# Side-chain swaps in a nanobody against a Parachlamydiaceae carrier protein

The target is a carrier domain-containing protein from Parachlamydiaceae, and the sequence used here may be a single domain of it.

Target sequence: MPSSQSIELVIQTIQEVTQEQQKAFTPLKADTRILTDTSLDSLDLAIVVVKLEEKSGKDPFKNGFIPFSTIEELATLYDN

Starting nanobody (VHH) sequence: EVQLVESGGGLVQAGGSLRLSCVASGIEGIPVFMAWYRQPPGNERDWVATILGPLTYYADSVKGRFTVSRDNAKNTLYLQMNSLEPEDTATYYCWDFEREIWGQGTLVTVSS

Predicted complex (target, then binder):
Amino acid sequence: MPSSQSIELVIQTIQEVTQEQQKAFTPLKADTRILTDTSLDSLDLAIVVVKLEEKSGKDPFKNGFIPFSTIEELATLYDN
Amino acid sequence: EVQLVESGGGLVQAGGSLRLSCVASGIEGIPVFMAWYRQPPGNERDWVATILGPLTYYADSVKGRFTVSRDNAKNTLYLQMNSLEPEDTATYYCWDFEREIWGQGTLVTVSS
Repeated sequence: MPSSQSIELVIQTIQEVTQEQQKAFTPLKADTRILTDTSLDSLDLAIVVVKLEEKSGKDPFKNGFIPFSTIEELATLYDN
Repeated sequence: EVQLVESGGGLVQAGGSLRLSCVASGIEGIPVFMAWYRQPPGNERDWVATILGPLTYYADSVKGRFTVSRDNAKNTLYLQMNSLEPEDTATYYCWDFEREIWGQGTLVTVSS
């Protein structure tokens, strides 16, 4: 299970991108599927990933792509 | 119904180049979150490259030789393969992360 800090980081980042892209806010929780349960499209998700790398200083995909669909799956990749 | 169709495979000499195409039908445009995988004969399907919007990621074995790209006007995802080696011989598949669908595959054979 990812830490609550990592889940909060992902949620905050999704909220930032949602605001910046002027899209509708939706409820966000650990099992939220990012591309189906939110207003974000795949381009927005790319921005989320860039922001997470900037905020965390991590590139969880440098040794291979790890698939994700949900907030908790993405958060696990950035867990300390 | 959304379908992915790969093409561009064939027989090529070691050191050569090929460009693979993946065309999406049943939706407008090519999805922005996609990957290329490959299955060498008698082996498991291995990840090759991922594109997520402007972000690209590559397996270590193909870095510097392969480039993934999109052409939105043609609804096509490309894999440019340079400096091909016999170890690159495989059936290549495209994958749509959002819809979780595979294409049918296109065979690449690299001869020494």

The site is largely hydrophobic. The target's helices contribute L35, S42, L43, L45, A46, V49 and V50, among others, and its loops add R33, F61, G64, F65, P67 and F68. Residues are numbered sequentially along each chain, without an antibody scheme.

Each variant carries one or two swaps in the nanobody and is compared with the parent, meaning the best design up to that point. All structures and effects on binding come from calculation rather than experiment.

Variant 1. The swap L52->N replaces a CDR2 leucine that rests against target A46 and V49. Predicted affinity is much lower, and the starting design remains the parent. The variant cannot be placed reliably on the target, so its contacts are unknown. Asparagine is close to leucine in size, but its polar amide is probably a poor match for a patch with no hydrogen-bonding side chains.

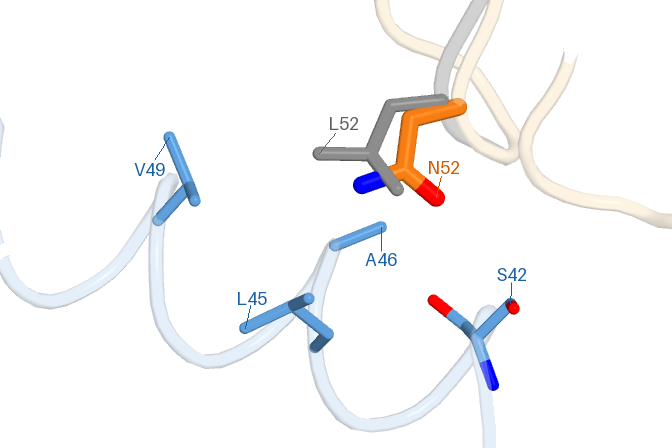
L52->N beside target S42, L45, A46 and V49, with the old side chain in gray, the new one in orange and target residues in blue. Here and below, any dashes link polar atoms that lie close in one sampled model; the discussion ignores those that don't recur across predictions.

Variant 2. In CDR3, E98->I puts a branched hydrocarbon where a glutamate lies against target L35. The swap is predicted to be severely damaging and is dropped. No dependable model of the complex emerges. Pairing isoleucine with leucine looks chemically reasonable, and the old contact does not explain the loss.

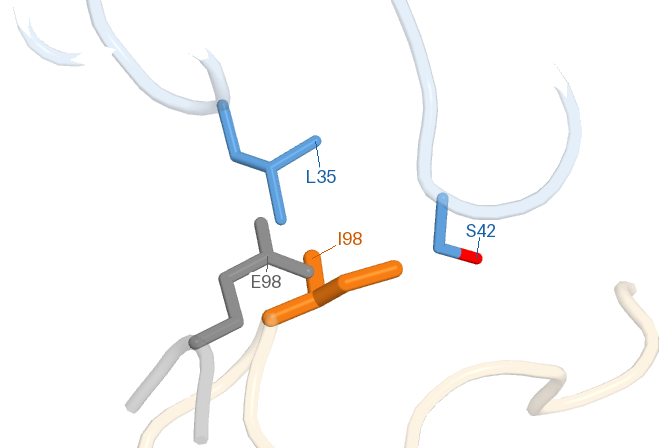
E98->I, shown with target L35 and S42.

Variant 3. G53->Y adds a large ring at a CDR2 glycine that only grazes target L43 and A46. Predicted affinity is essentially unchanged, and the parent keeps its glycine. The tyrosine brushes the same residues just as lightly, which suggests that there is room for the ring but little for it to grip.

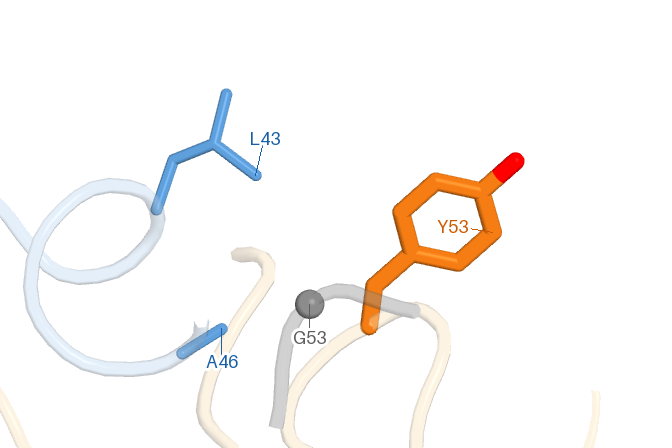
G53->Y, shown with target L43 and A46.

Variant 4. Y57 in CDR2 sits against the rings of target F61 and F65, and Y57->L makes it smaller and aliphatic. Predicted affinity falls far below the parent's, so the tyrosine stays. How the variant would dock is uncertain. Leucine is hydrophobic too, but it probably lacks the reach and flat face needed to engage both phenylalanines.

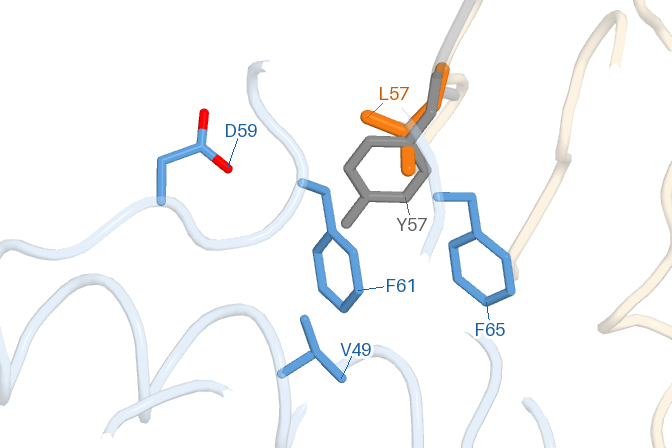
Y57->L among target V49, D59, F61 and F65.

Variant 5. Two CDR2 leucines change together: L52->V shortens the one touching target A46 and V49, and L55->F enlarges the one touching V49 and V50. The pair is predicted to be damaging and is set aside. There is no trustworthy bound structure to inspect. Since both positions stay nonpolar, shape is a likely cause, though either swap could be responsible.

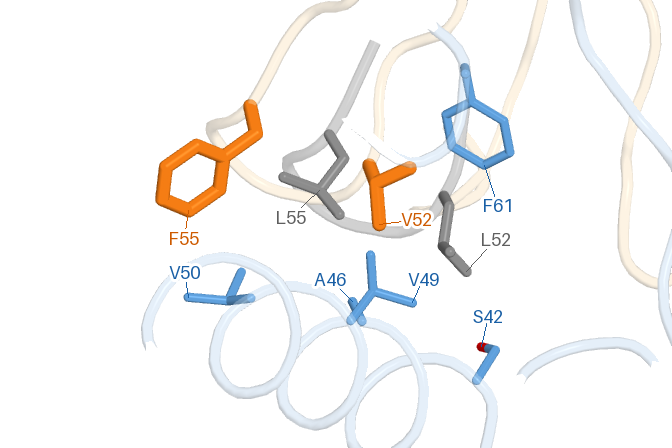
L52->V and L55->F near target S42, A46, V49, V50 and F61.

Variant 6. E98->L returns to the CDR3 glutamate beside target L35. Predicted affinity is lower, though the drop is smaller than with isoleucine, and E98 is retained. Again the binding geometry is unresolved. This parent seems to prefer glutamate to either hydrocarbon, for reasons its contacts do not reveal.

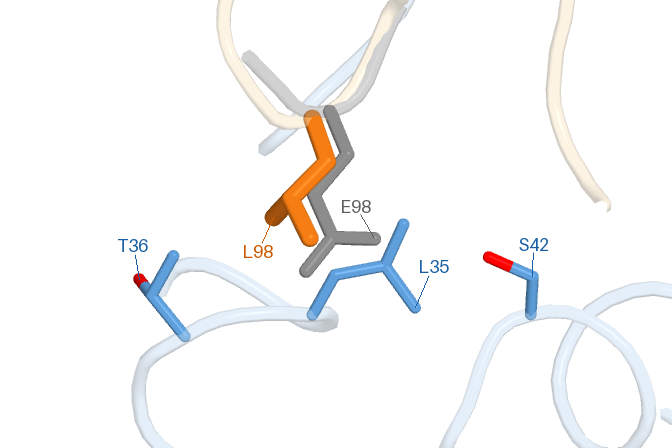
E98->L beside target L35, T36 and S42.

Variant 7. Y57->I alters the CDR2 residue touching target F61 and F65, while F97->H alters the CDR3 residue touching F65 and P67. Together they give a much lower predicted affinity, and neither is kept. The complex cannot be modelled with confidence. Losing one ring and making another smaller and more polar may loosen the packing around target F65, but the two effects cannot be separated.

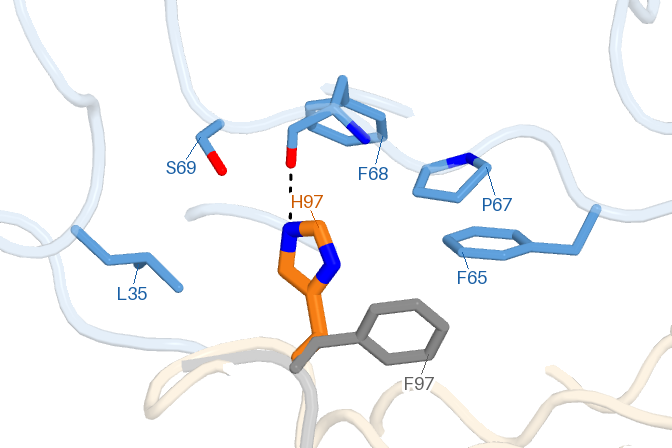
F97->H, one of the two swaps, with target L35, F65, P67, F68 and S69.

Variant 8. F33->G removes the CDR1 side chain that nestles among target L45, F65 and F68. The removal is predicted to be damaging, so the parent stands. No clear docking arrangement is found. Glycine would probably leave a hollow in this hydrophobic cluster, and it may also make the backbone more flexible.

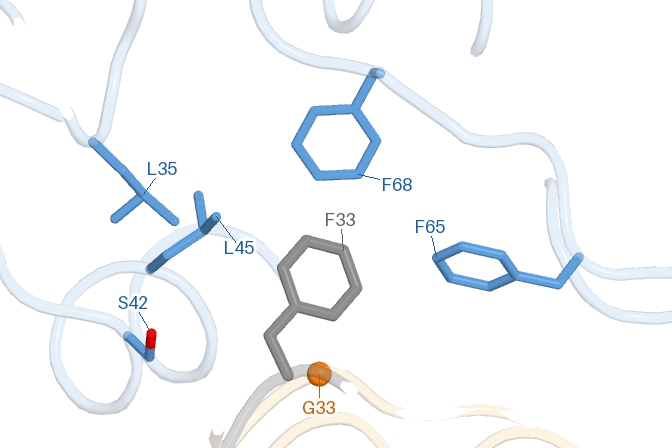
F33->G amid target L35, S42, L45, F65 and F68.

Variant 9. I30->N puts a polar amide in place of a CDR1 isoleucine that has no consistent contact with the target. Predicted affinity is much higher, and this variant becomes the parent. N30 makes no lasting contact either, but elsewhere nanobody L52 gains packing against target L45, and nanobody V32 loses its packing against target L43. The effect is presumably indirect, perhaps through the shape of CDR1; the contacts alone do not account for it.

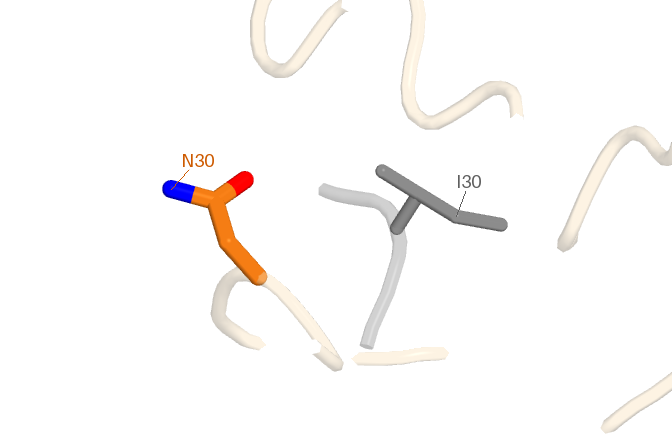
I30->N with the two nanobodies superimposed and no target residue near enough to draw.

Variant 10. L55->Y enlarges a CDR2 leucine that now touches target A46, V49 and V50, and E100->D shortens the CDR3 glutamate that forms a salt bridge with target R33. The combination is predicted to be highly damaging and is discarded. Its placement on the target is too uncertain to show new contacts. Tyrosine may crowd the helix, aspartate may fall short of the arginine, or both.

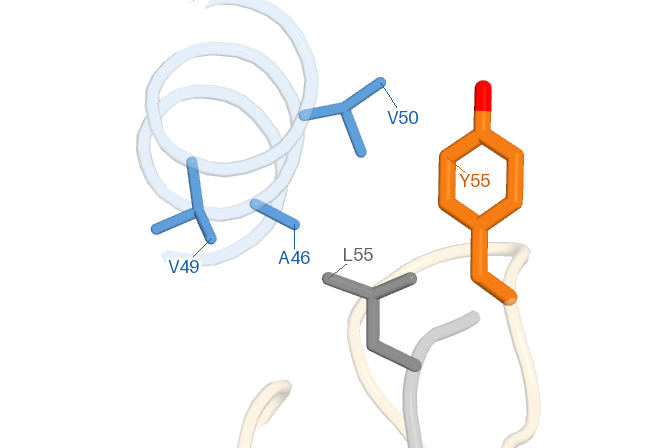
L55->Y, one of the two swaps, with target A46, V49 and V50.

Variant 11. F33->I exchanges the CDR1 ring, which in this parent touches target L35, L45, F65 and F68, for a branched aliphatic group. Predicted affinity is far lower, and the swap is not adopted. No reliable complex is obtained. Taken with the glycine result, this suggests that hydrophobicity alone is insufficient and that the pocket suits a flat aromatic ring.

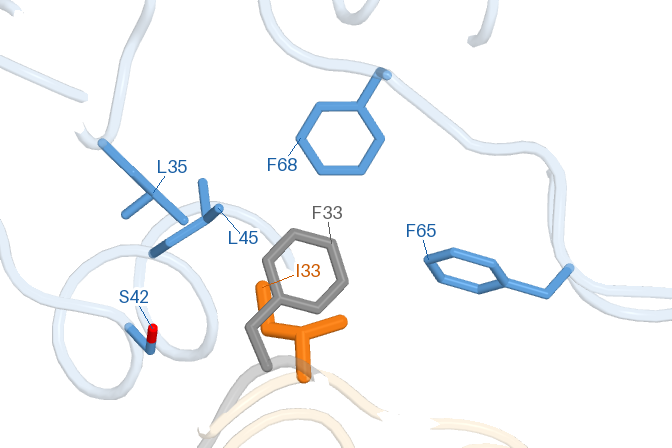
F33->I amid target L35, S42, L45, F65 and F68.

Variant 12. F97->Y adds a hydroxyl to the CDR3 ring lying against target F65 and P67. The swap is predicted to be strongly advantageous and joins N30 in the new parent. Y97 touches the same residues, with no new hydrogen bond to the target evident. The hydroxyl might suit a partly exposed ring edge, but the contacts leave the size of the gain unexplained.

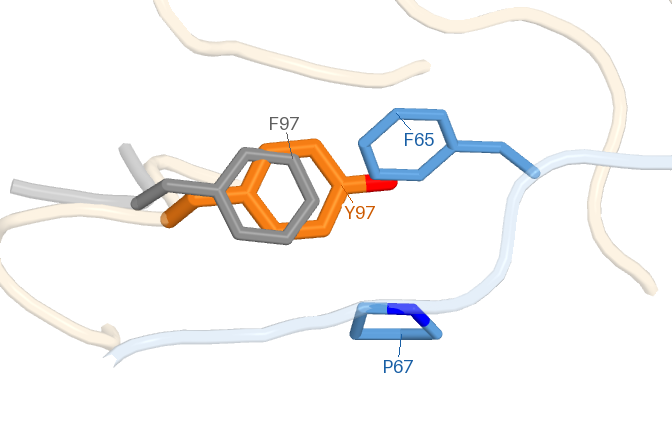
F97->Y beside target F65 and P67.

Variant 13. F33->Y adds a hydroxyl to the CDR1 ring among target L35, L45, F65 and F68, while P54->F replaces a CDR2 proline that only skims L43 and A46. Predicted affinity is higher, and both swaps pass into the parent. Y33 still packs against target L35 and F65, gives up L45, and now hydrogen-bonds to the backbone of F68. F54 covers target A46, I47 and V50, and nanobody L52 picks up a contact with target F68. The hydrogen bond and the wider hydrophobic coverage are both plausible contributors, but neither swap is tested alone.

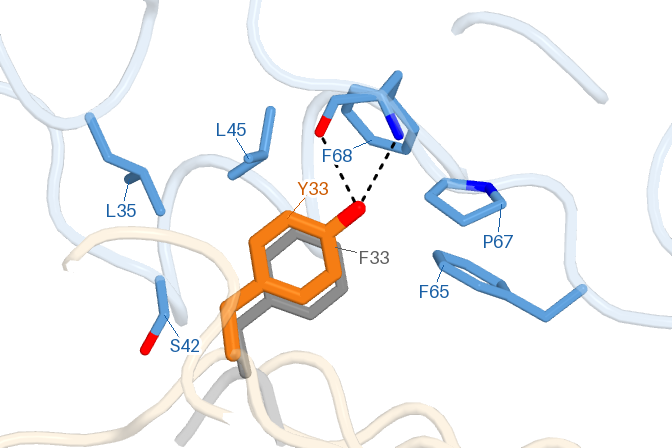
F33->Y, one of the two swaps, with target L35, S42, L45, F65, P67 and F68.

Variant 14. E98->I comes up again, now in a parent carrying N30, Y33, F54 and Y97, where the glutamate still lies against target L35. This time it is predicted to be tolerated, with no clear gain, so E98 stays. I98 keeps the L35 contact, while nanobody L52 loses its contact with target A46. The contrast with variant 2 suggests that the cost of a swap depends on the rest of the interface, and that this parent does not need the charge.

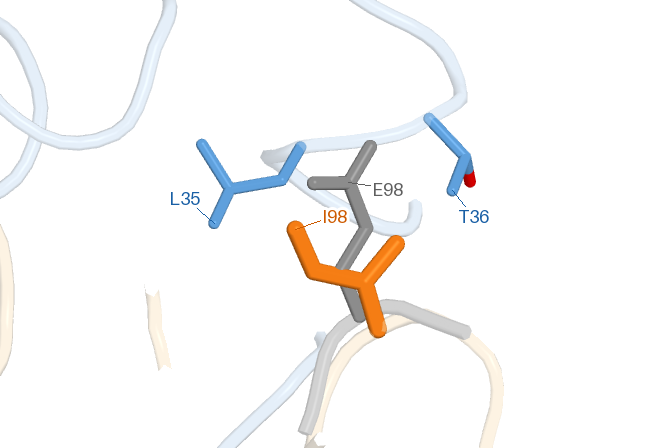
E98->I, shown with target L35 and T36.

Variant 15. Within CDR2, G53->T adds a side chain where glycine lightly brushes target S42, L43 and A46, and Y57->D replaces the ring lying against F61 and F65. Predicted affinity is much lower, leaving the parent as it is. The variant has no well-defined bound position. A short, charged group facing two phenylalanines is the likelier culprit, given that position 53 accepted tyrosine earlier, but a contribution from threonine cannot be excluded.

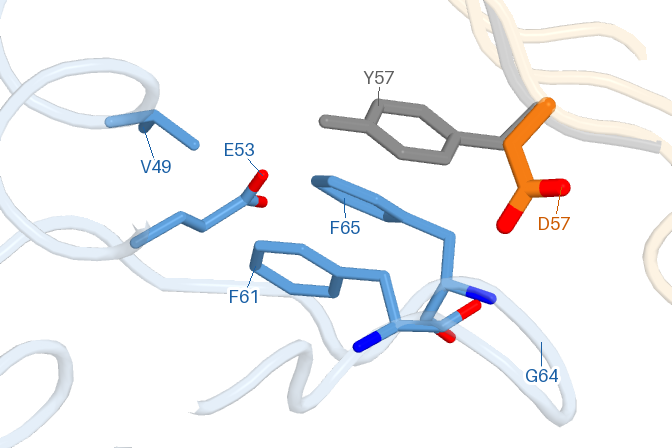
Y57->D, overlaid on the parent's pose, with target V49, E53, F61, G64 and F65.

Variant 16. T50->G strips away a CDR2 side chain that touches target F65, and L55->D puts an acid in place of the leucine now resting on A46 and V49. These swaps are predicted to be very damaging, and neither goes forward. New contacts cannot be assigned with confidence. A gap beside target F65 and the cost of burying a charge against the nonpolar helix are both possible causes.

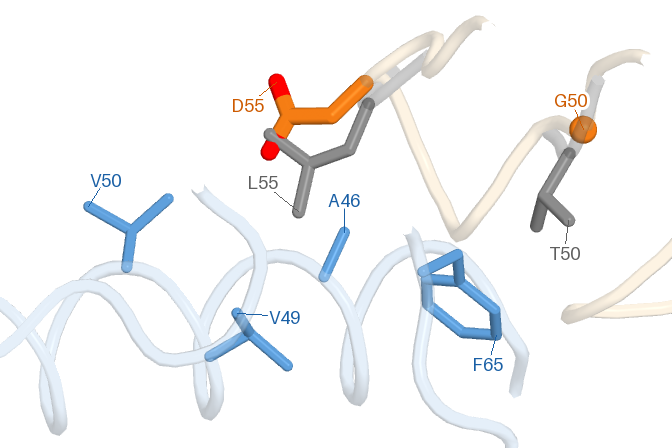
L55->D and T50->G, overlaid on the parent's pose, with target A46, V49, V50 and F65.

Variant 17. T50->V trades a hydroxyl for a methyl on the threonine touching target F65, and Y57->L replaces the tyrosine spanning F61 and F65. Predicted affinity ends up far lower, so the parent is retained. V50 still meets target F65, whereas L57 reaches only F61. That lost contact, along with the result for Y57->L alone in variant 4, points toward position 57, although the valine may share the blame.

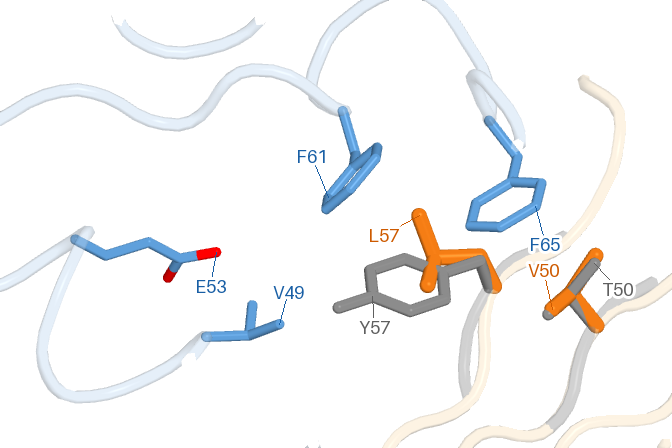
Y57->L and T50->V near target V49, E53, F61 and F65.

Variant 18. P31->T and Y33->G both fall in CDR1. In the parent, P31 rests on target L43 and hydrogen-bonds through its backbone to S42, while Y33 touches target L35 and F65 and bonds to the F68 backbone. The pair is predicted to be severely damaging and is not kept. T31 only grazes target L35 and S42, and G33 scarcely reaches L35. Nanobody V32 also loses its backbone hydrogen bond to target S42, and nanobody L52 loses target A46 and F68. The spread of these losses suggests that this stretch of CDR1 helps seat its neighbors.

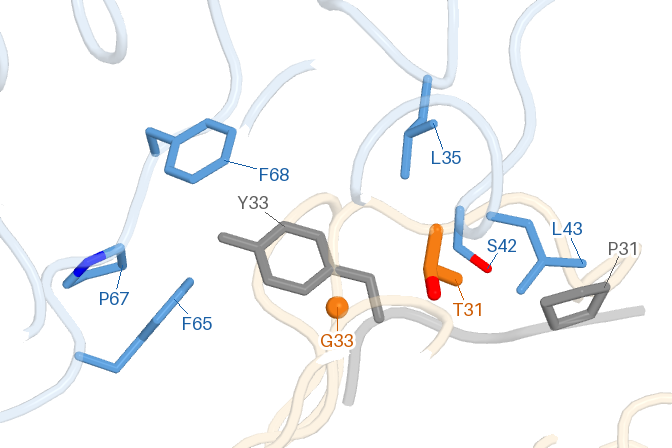
Y33->G and P31->T with target L35, S42, L43, F65, P67 and F68.

The best design overall is variant 13, which carries I30->N, F33->Y, P54->F and F97->Y. Its predicted affinity is much higher than that of the starting nanobody, and its interface is modelled with confidence.

Final nanobody sequence: EVQLVESGGGLVQAGGSLRLSCVASGIEGNPVYMAWYRQPPGNERDWVATILGFLTYYADSVKGRFTVSRDNAKNTLYLQMNSLEPEDTATYYCWDYEREIWGQGTLVTVSS

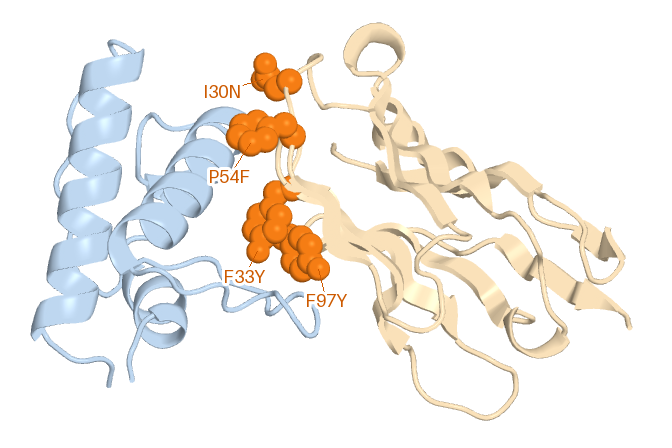
The whole final complex, with the target in pale blue, the nanobody in pale orange and the side chains that differ from the start as orange spheres.

Against this target, the predictions favor a cluster of aromatic side chains around target F65. Nanobody Y33, Y57 and Y97 all meet it, joined by T50 and framework W47. Position 57 appears to need a ring that spans target F61 and F65. At position 97, tyrosine is strongly preferred to phenylalanine. Position 33 also favors a ring, and tyrosine there can hydrogen-bond to the backbone of target F68.

On the target's helical face, from L45 to V50, the favored design presents nonpolar CDR2 side chains: leucines at 52 and 55 and phenylalanine at 54, the last assessed only together with Y33. It also has backbone hydrogen bonds from nanobody P31 and V32 to target S42, and a salt bridge from nanobody E100 to target R33, though no variant isolates their value. Asparagine is favored over isoleucine at position 30, so residues outside the contact surface deserve attention too.

The predictions argue against removing the rings at nanobody positions 33 and 57, against polar or charged groups at 52 and probably 55, and against assuming that one hydrophobic shape can stand in for another. Tyrosine at 53 brings no predicted gain, and a hydrocarbon at 98 is predicted to be neutral at best, depending on the parent.